Reshaping a nanobody against a TfoX N-terminal domain protein

An alanine, offering little more than a methyl group, sits on a helix of the target with several binder side chains gathered around it. Glutamates and lysines line the edges of this largely nonpolar site. The target is a TfoX N-terminal domain-containing protein from Hyphomicrobiales, and the binder is a nanobody with three binding loops, CDR1 to CDR3.

The target sequence is: MTARKPTSAAPEAETRLYAAAVAATEGCELKGATMPYTSINGNMYSFLDKNGVVAIRLGEAERVELGQIGGEPYVHESGAAMKEYMSLPSSILADGKSAAGWLTRSLAFAATLKPKATARSKKA

The starting nanobody is: QVQLVETGGGLVQAGGSLRLSCVASGGSGRILLIGWFRQAPGKERDFVAGILMKDGYTYYQDSVKGRFTISRDNAKNTVYLQMNSLKPEDTAVYYCKALPLPRGSGKETYEVWGRGTLVTVSS

This is the structural model for those sequences.
């Protein structure tokens, strides 16, 4: 085993699980260092917080679906709810196919959002 | 490179219907999502509807729910937007967008846009 210090503030196990889930999800690129995250067109759609919680951004119907299997509305440490974000249950994070499926849905939802000012898509 | 061709735009009276088509060709052939956006004069380009190509899951902007239906034909790499009960406020250039799946892990997808097709709804 190659020993390597984690770059994330989160626990090492969840950092590795999140990175593996992103790598297993086609079209996703892992970004960040202290707080790993994914984004498209400047819209973040998933991240790993310092406590090892993975949060994903979803549309309303998918938030209801995830809530039925243990997801909860994500609340920032300040107590502020983050619009459209849900916690990803640790059982799902640990199951690579399930995690990749939810990340795919999150990416698709983020792609419906307006691009941020510094990220513009190229017209075909 | 993935290329998108829209067809089906035109002039229609309020209450009428149109069906837009978006044909994707080229590239690796694998596409995550195809969606429709529209841009009315003087306005930003806004999301209309989208569909995940693998399982057919759909997304709709609230203003078109119940009136517009997005569907796919994976054999033809084609997505359709059936627009019913059209209103003058639906007048816009409608653009097709695709998110191709790049080869390899860890690679971010990107957006490909068509040239657009004009839909004019007269009162």
């Amino acid at each position: 085993m190659t020993a390597r210090k984690p770059t994330s503030a989160a626990p090492e196990a969840e950092t590795r699980l999140y990175a593996a889930a992103v790598a297993a999800t086609e079209g996703c690129e892992l970004k960040g260092a202290t707080m790993p995250y994914t984004s498209i067109n400047g819209n973040m759609y998933s991240f790993l917080d310092k406590n090892g919680v993975v949060a994903i951004r979803l549309g309303e119907a998918e938030r209801v679906e995830l809530g039925q299997i243990g997801g909860e509305p994500y609340v920032h440490e300040s107590g502020a709810a983050m619009k459209e974000y849900m916690s990803l249950p640790s059982s799902i994070l640990a199951d690579g196919k399930s995690a990749a499926g939810w990340l795919t849905r999150s990416l698709a939802f983020a792609a419906t959002l307006k691009p941020k000012a510094t990220a513009r898509s190229k017209k075909a | 490179q993935v290329q998108l061709v829209e067809t089906g735009g035109g002039l229609v009276q309020a209450g009428g219907s149109l069906r837009l088509s978006c044909v994707a060709s080229g590239g690796s052939g694998r596409i995550l999502l195809i969606g429709w956006f529209r841009q009315a004069p003087g306005k930003e380009r806004d999301f209309v509807a989208g569909i995940l190509m693998k399982d057919g899951y759909t997304y709709y902007q609230d203003s078109v729910k119940g009136r517009f239906t997005i569907s796919r034909d994976n054999a033809k790499n084609t997505v359709y937007l059936q627009m019913n009960s059209l209103k003058p406020e639906d007048t816009a250039v409608y653009y097709c967008k695709a998110l191709p799946l790049p080869r390899g892990s860890g690679k971010e997808t990107y957006e490909v846009w068509g040239r657009g097709t004009l839909v004019t709804v007269s009162s």

All structures and effects on binding here are computed, not measured. Numbering runs sequentially along each chain, without an antibody scheme.

What happens if two CDR3 side chains shrink together, Leu99 to Ala and Glu111 to Asp? The variant is predicted to bind far more weakly. Leu99 rests against the target's Ile40 and Ala111, while Glu111 hydrogen-bonds to the target's Asn41. Shorter side chains may fail to reach these partners, but the variant cannot be placed reliably, and neither substitution can be blamed alone.

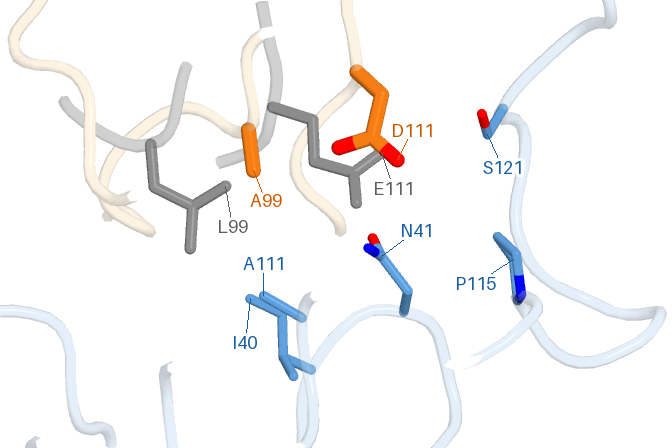
Leu99 to Ala and Glu111 to Asp near target Ile40, Asn41 and Ala111, with old side chains gray, new ones orange and target residues blue. Each close-up shows one of several predicted models, with close polar atoms joined by dashes; the text counts only contacts that most of the models share.

What about Tyr57 to Gln in CDR2, with Glu108 to Asp in CDR3? The calculation strongly disfavors the pair. In the starting design, Tyr57 lies against the target's Glu62, and Glu108 forms a salt bridge with the target's Lys31 despite the like charge of target Glu29 nearby. Losing the ring or shortening the acid could each be costly, though no trustworthy model emerges to settle it.

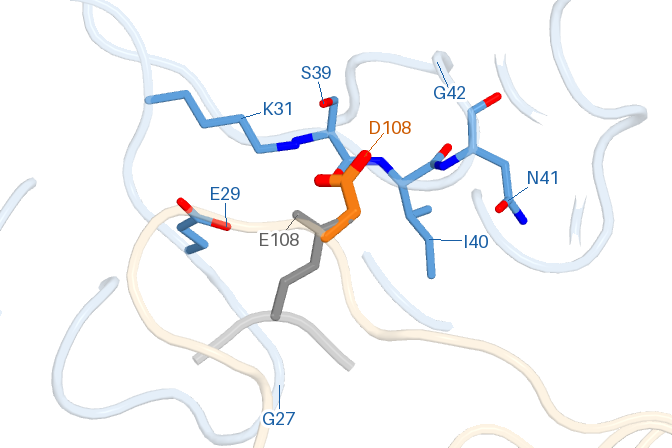
Glu108 to Asp, laid onto the earlier pose, near target Glu29 and Lys31.

How does Leu33 to Val, in CDR1, fare? It gives a far poorer predicted binder. Leu33 touches the target's Ala108, the alanine at the center of the site. Valine is also nonpolar but has less reach, which may matter among this design's particular neighbors. Its own contacts are unknown, because the modelled complex is too uncertain.

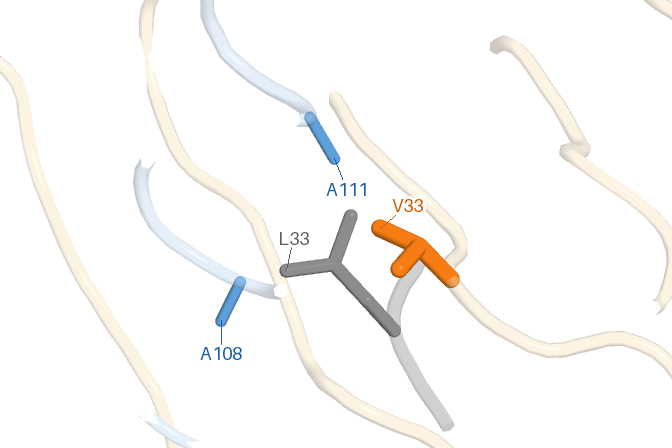
Leu33 to Val beside target Ala108 and Ala111.

What does Val112 to Glu do at the end of CDR3? It is predicted to diminish binding. The valine only grazes the target's terminal Ala124, and the glutamate finds no steady partner, yet the nanobody sits differently on the target. The local contacts do not explain that shift.

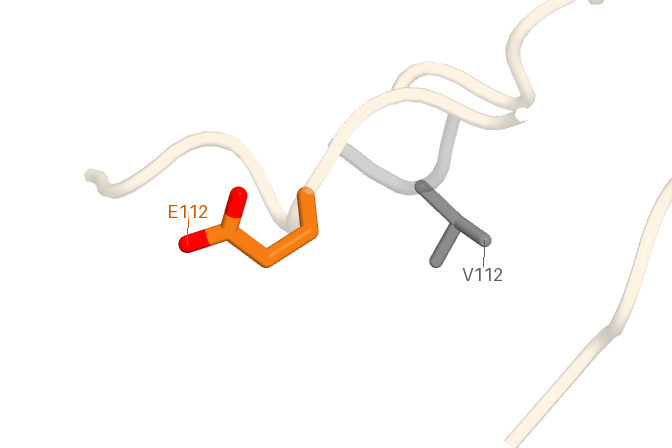
Val112 to Glu, with the old binder laid onto the new pose and no target residue close enough to draw.

Suppose CDR1 takes an aromatic ring, Leu32 to Tyr: what follows? Predicted binding becomes much weaker, and the starting design remains the best design so far. Leu32 makes a hydrophobic contact with the target's Leu107. A bulkier ring with a polar tip may fit poorly there, although the variant yields no dependable arrangement to inspect.

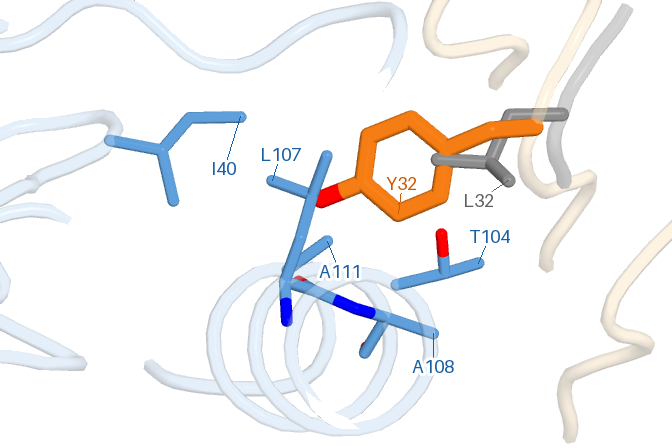
Leu32 to Tyr, laid onto the earlier pose, near target Thr104, Leu107 and Ala108.

And if CDR2 gives up a ring, with Tyr59 to Gln? This is predicted to boost binding, and it is carried forward. Tyr59 hydrogen-bonds to the target's Glu62 and covers its Ala108, Phe109 and Thr112. Glutamine touches only Ala108 of these, but hydrogen-bonds to its backbone. The neighbors adjust: Tyr57 takes over the bond to target Glu62 and leans on target Arg105, while Leu52 moves from target Ala108 to Thr104. The benefit plausibly comes from this resettling of the whole loop.

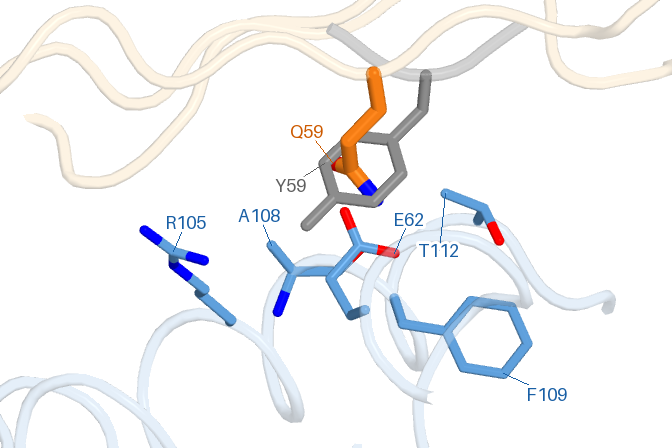
Tyr59 to Gln among target Glu62, Ala108, Phe109 and Thr112.

What comes of Ile34 to Thr in CDR1, together with Gly106 to Arg in CDR3? Predicted binding is essentially unchanged, and the pair is not kept. Neither residue at position 34 holds a contact with the target. Gly106 brushes the target's Ala23, Cys28 and Glu29, and arginine finds no lasting partner, so a nearby acid does not guarantee a salt bridge.

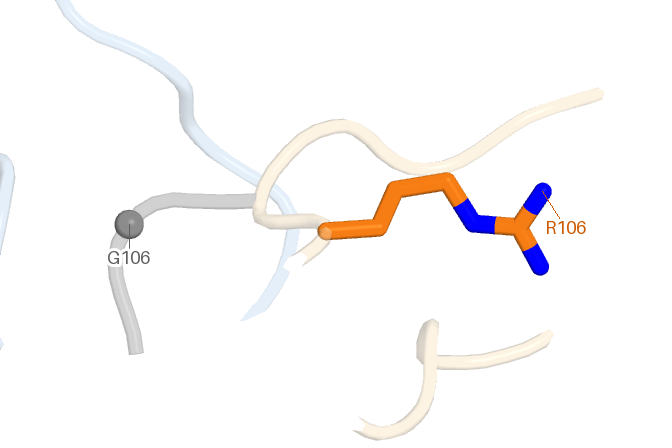
Gly106 to Arg, with the old binder laid onto the new pose and no target residue close enough to draw.

How does CDR2 respond to Tyr57 to Asn? The variant is a poorer predicted binder. Tyrosine now hydrogen-bonds to the target's Glu62 and lies against both it and target Arg105, whereas asparagine scarcely meets either. An amide can donate a hydrogen bond too, but this one appears too short to span the gap.

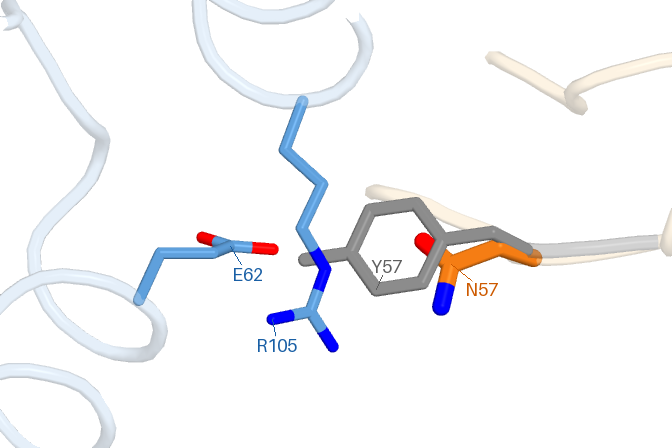
Tyr57 to Asn beside target Glu62 and Arg105.

What if Leu52 to Ile, in CDR2, accompanies Gly106 to Arg? The calculation favors this trial, and both substitutions enter the best design so far. Leucine meets the target's Thr104 alone, while isoleucine also reaches its Arg105 and Ala108. Arg106 again has no steady contact. Elsewhere, Leu32 trades target Leu107 for Glu26, Leu99 picks up that Leu107, and Pro102 settles against target Gly27. Isoleucine's branching may suit the helix surface, but neither substitution is tested alone, so the credit cannot be divided.

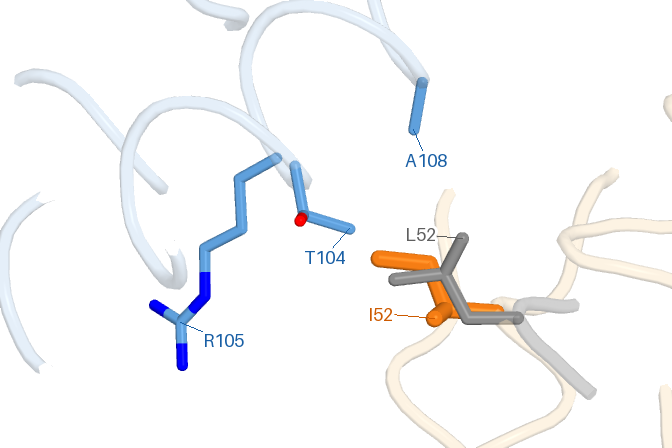
Leu52 to Ile beside target Thr104, Arg105 and Ala108.

What is the effect of Arg103 to Pro, within CDR3? The nanobody is predicted to bind more weakly. Neither side chain steadily touches the target, but Leu99 loses the target's Ile40 and Leu107, and Leu32 swings from target Glu26 back to Leu107. Proline restricts the backbone, so it may reshape the loop and disturb packing several residues away.

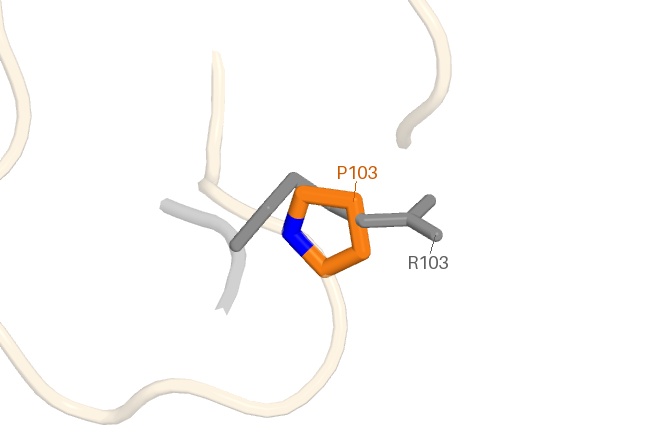
Arg103 to Pro, with no target residue close enough to draw.

Where does Tyr57 to Thr lead? It is disfavored by the calculation. The hydrogen bond to the target's Glu62 and the packing against its Glu62 and Arg105 disappear, with nothing in their place. Threonine keeps a hydroxyl, so this result and the asparagine one suggest that the ring's length and surface matter more than polarity alone.

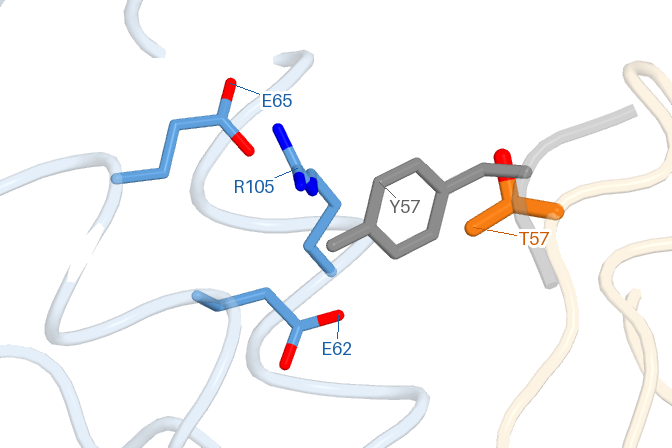
Tyr57 to Thr near target Glu62, Glu65 and Arg105.

How about Leu101 to Phe in CDR3? It is predicted to diminish binding sharply. Both side chains rest on the target's Glu26, but in the variant Leu99 loses touch with the target's Leu107. The larger, flatter ring may nudge the loop, though this modest change in contacts hardly explains so large an effect.

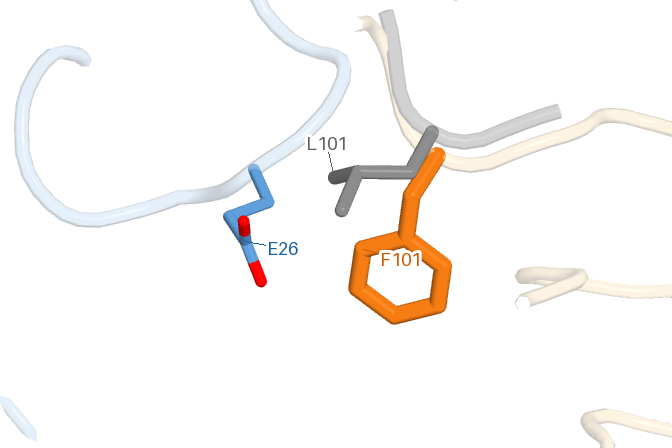
Leu101 to Phe beside target Glu26.

What happens when CDR1 gains a charge through Leu33 to Lys? The result is a far poorer predicted binder. Leucine sits against the target's Ala108, whereas lysine only skims it, and the nanobody takes a different position. A methyl group offers nothing to offset the cost of drawing a charge out of water, which is a likely reason.

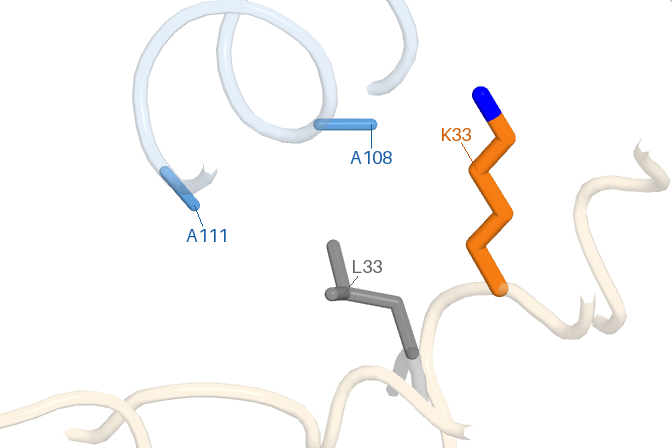
Leu33 to Lys near target Ala108 and Ala111.

What of Leu33 to Val, now combined with Leu99 to Phe? Predicted binding stays about level, and neither is adopted. Val33 keeps the contact with target Ala108. Phe99 retains the target's Ile40 and Ala111 but gives up its Leu107, while Glu108 gains contact with target Ile40. Valine is therefore tolerated here, unlike in the starting design. The larger Phe99 may compensate, or the substitutions adopted in between may steady the interface.

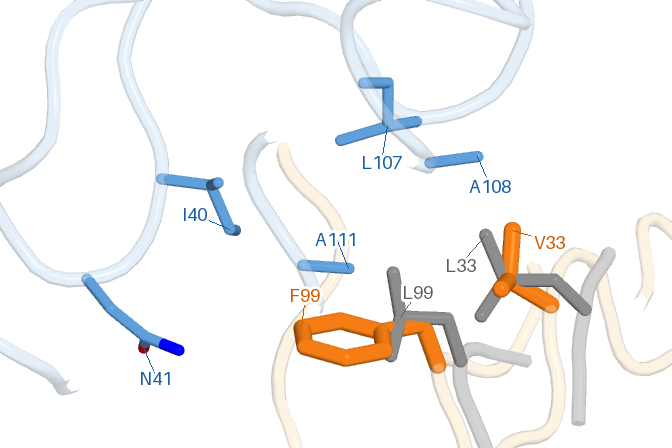
Leu33 to Val and Leu99 to Phe among target Ile40, Leu107, Ala108 and Ala111.

And how does Leu33 to Ile compare? This variant is predicted to bind more tightly, and it is kept. Isoleucine holds on to the target's Ala108 and adds its Leu107, suggesting that the same nonpolar volume fits better when branched differently. That comes despite Asp46 losing a salt bridge with target Lys114 and Gln59 no longer resting on target Ala108.

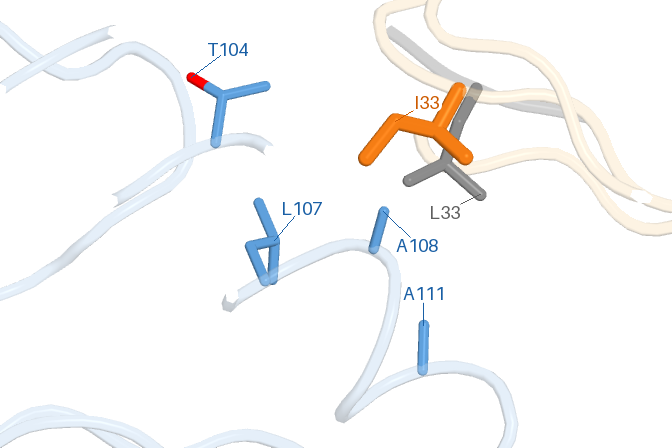
Leu33 to Ile among target Thr104, Leu107, Ala108 and Ala111.

The best design overall thus carries Leu33 to Ile, Leu52 to Ile, Tyr59 to Gln and Gly106 to Arg. It is a far better predicted binder than the start, with a confidently modelled interface.

Its sequence is: QVQLVETGGGLVQAGGSLRLSCVASGGSGRILIIGWFRQAPGKERDFVAGIIMKDGYTQYQDSVKGRFTISRDNAKNTVYLQMNSLKPEDTAVYYCKALPLPRGSRKETYEVWGRGTLVTVSS

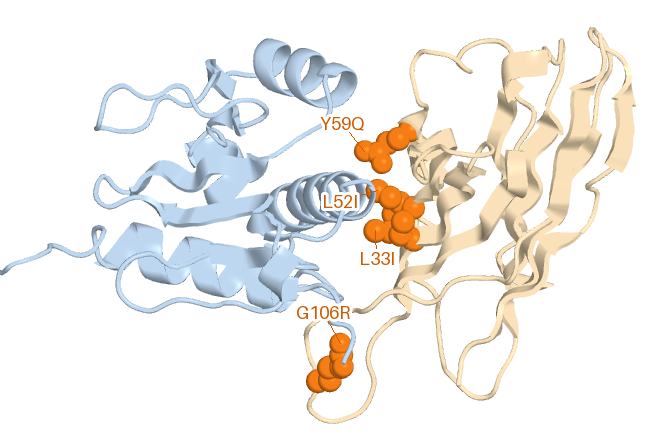
The final complex, with the target pale blue, the binder pale orange and side chains that differ from the start as orange spheres.

So what does this target want from a binder? The predictions favor branched, nonpolar side chains against the target helix from Thr104 to Ala111, supplied by Ile33, Ile52 and Leu99, with framework Phe37 and Phe47 covering target Thr112. They favor tyrosine at binder position 57, long enough to reach target Glu62, and glutamine over tyrosine at 59.

Around this core, the model has salt bridges from binder Arg30, Glu44 and Glu108 to target Glu26, Lys114 and Lys31, respectively. Binder Lys97 and Thr109 hydrogen-bond to the target backbone at Ala111 and Gly27, and Glu111 to target Asn41, though none of these links is tested alone. The predictions argue against lysine at binder position 33, short polar residues at 57, tyrosine at 32, phenylalanine at 101, proline at 103 and glutamate at 112.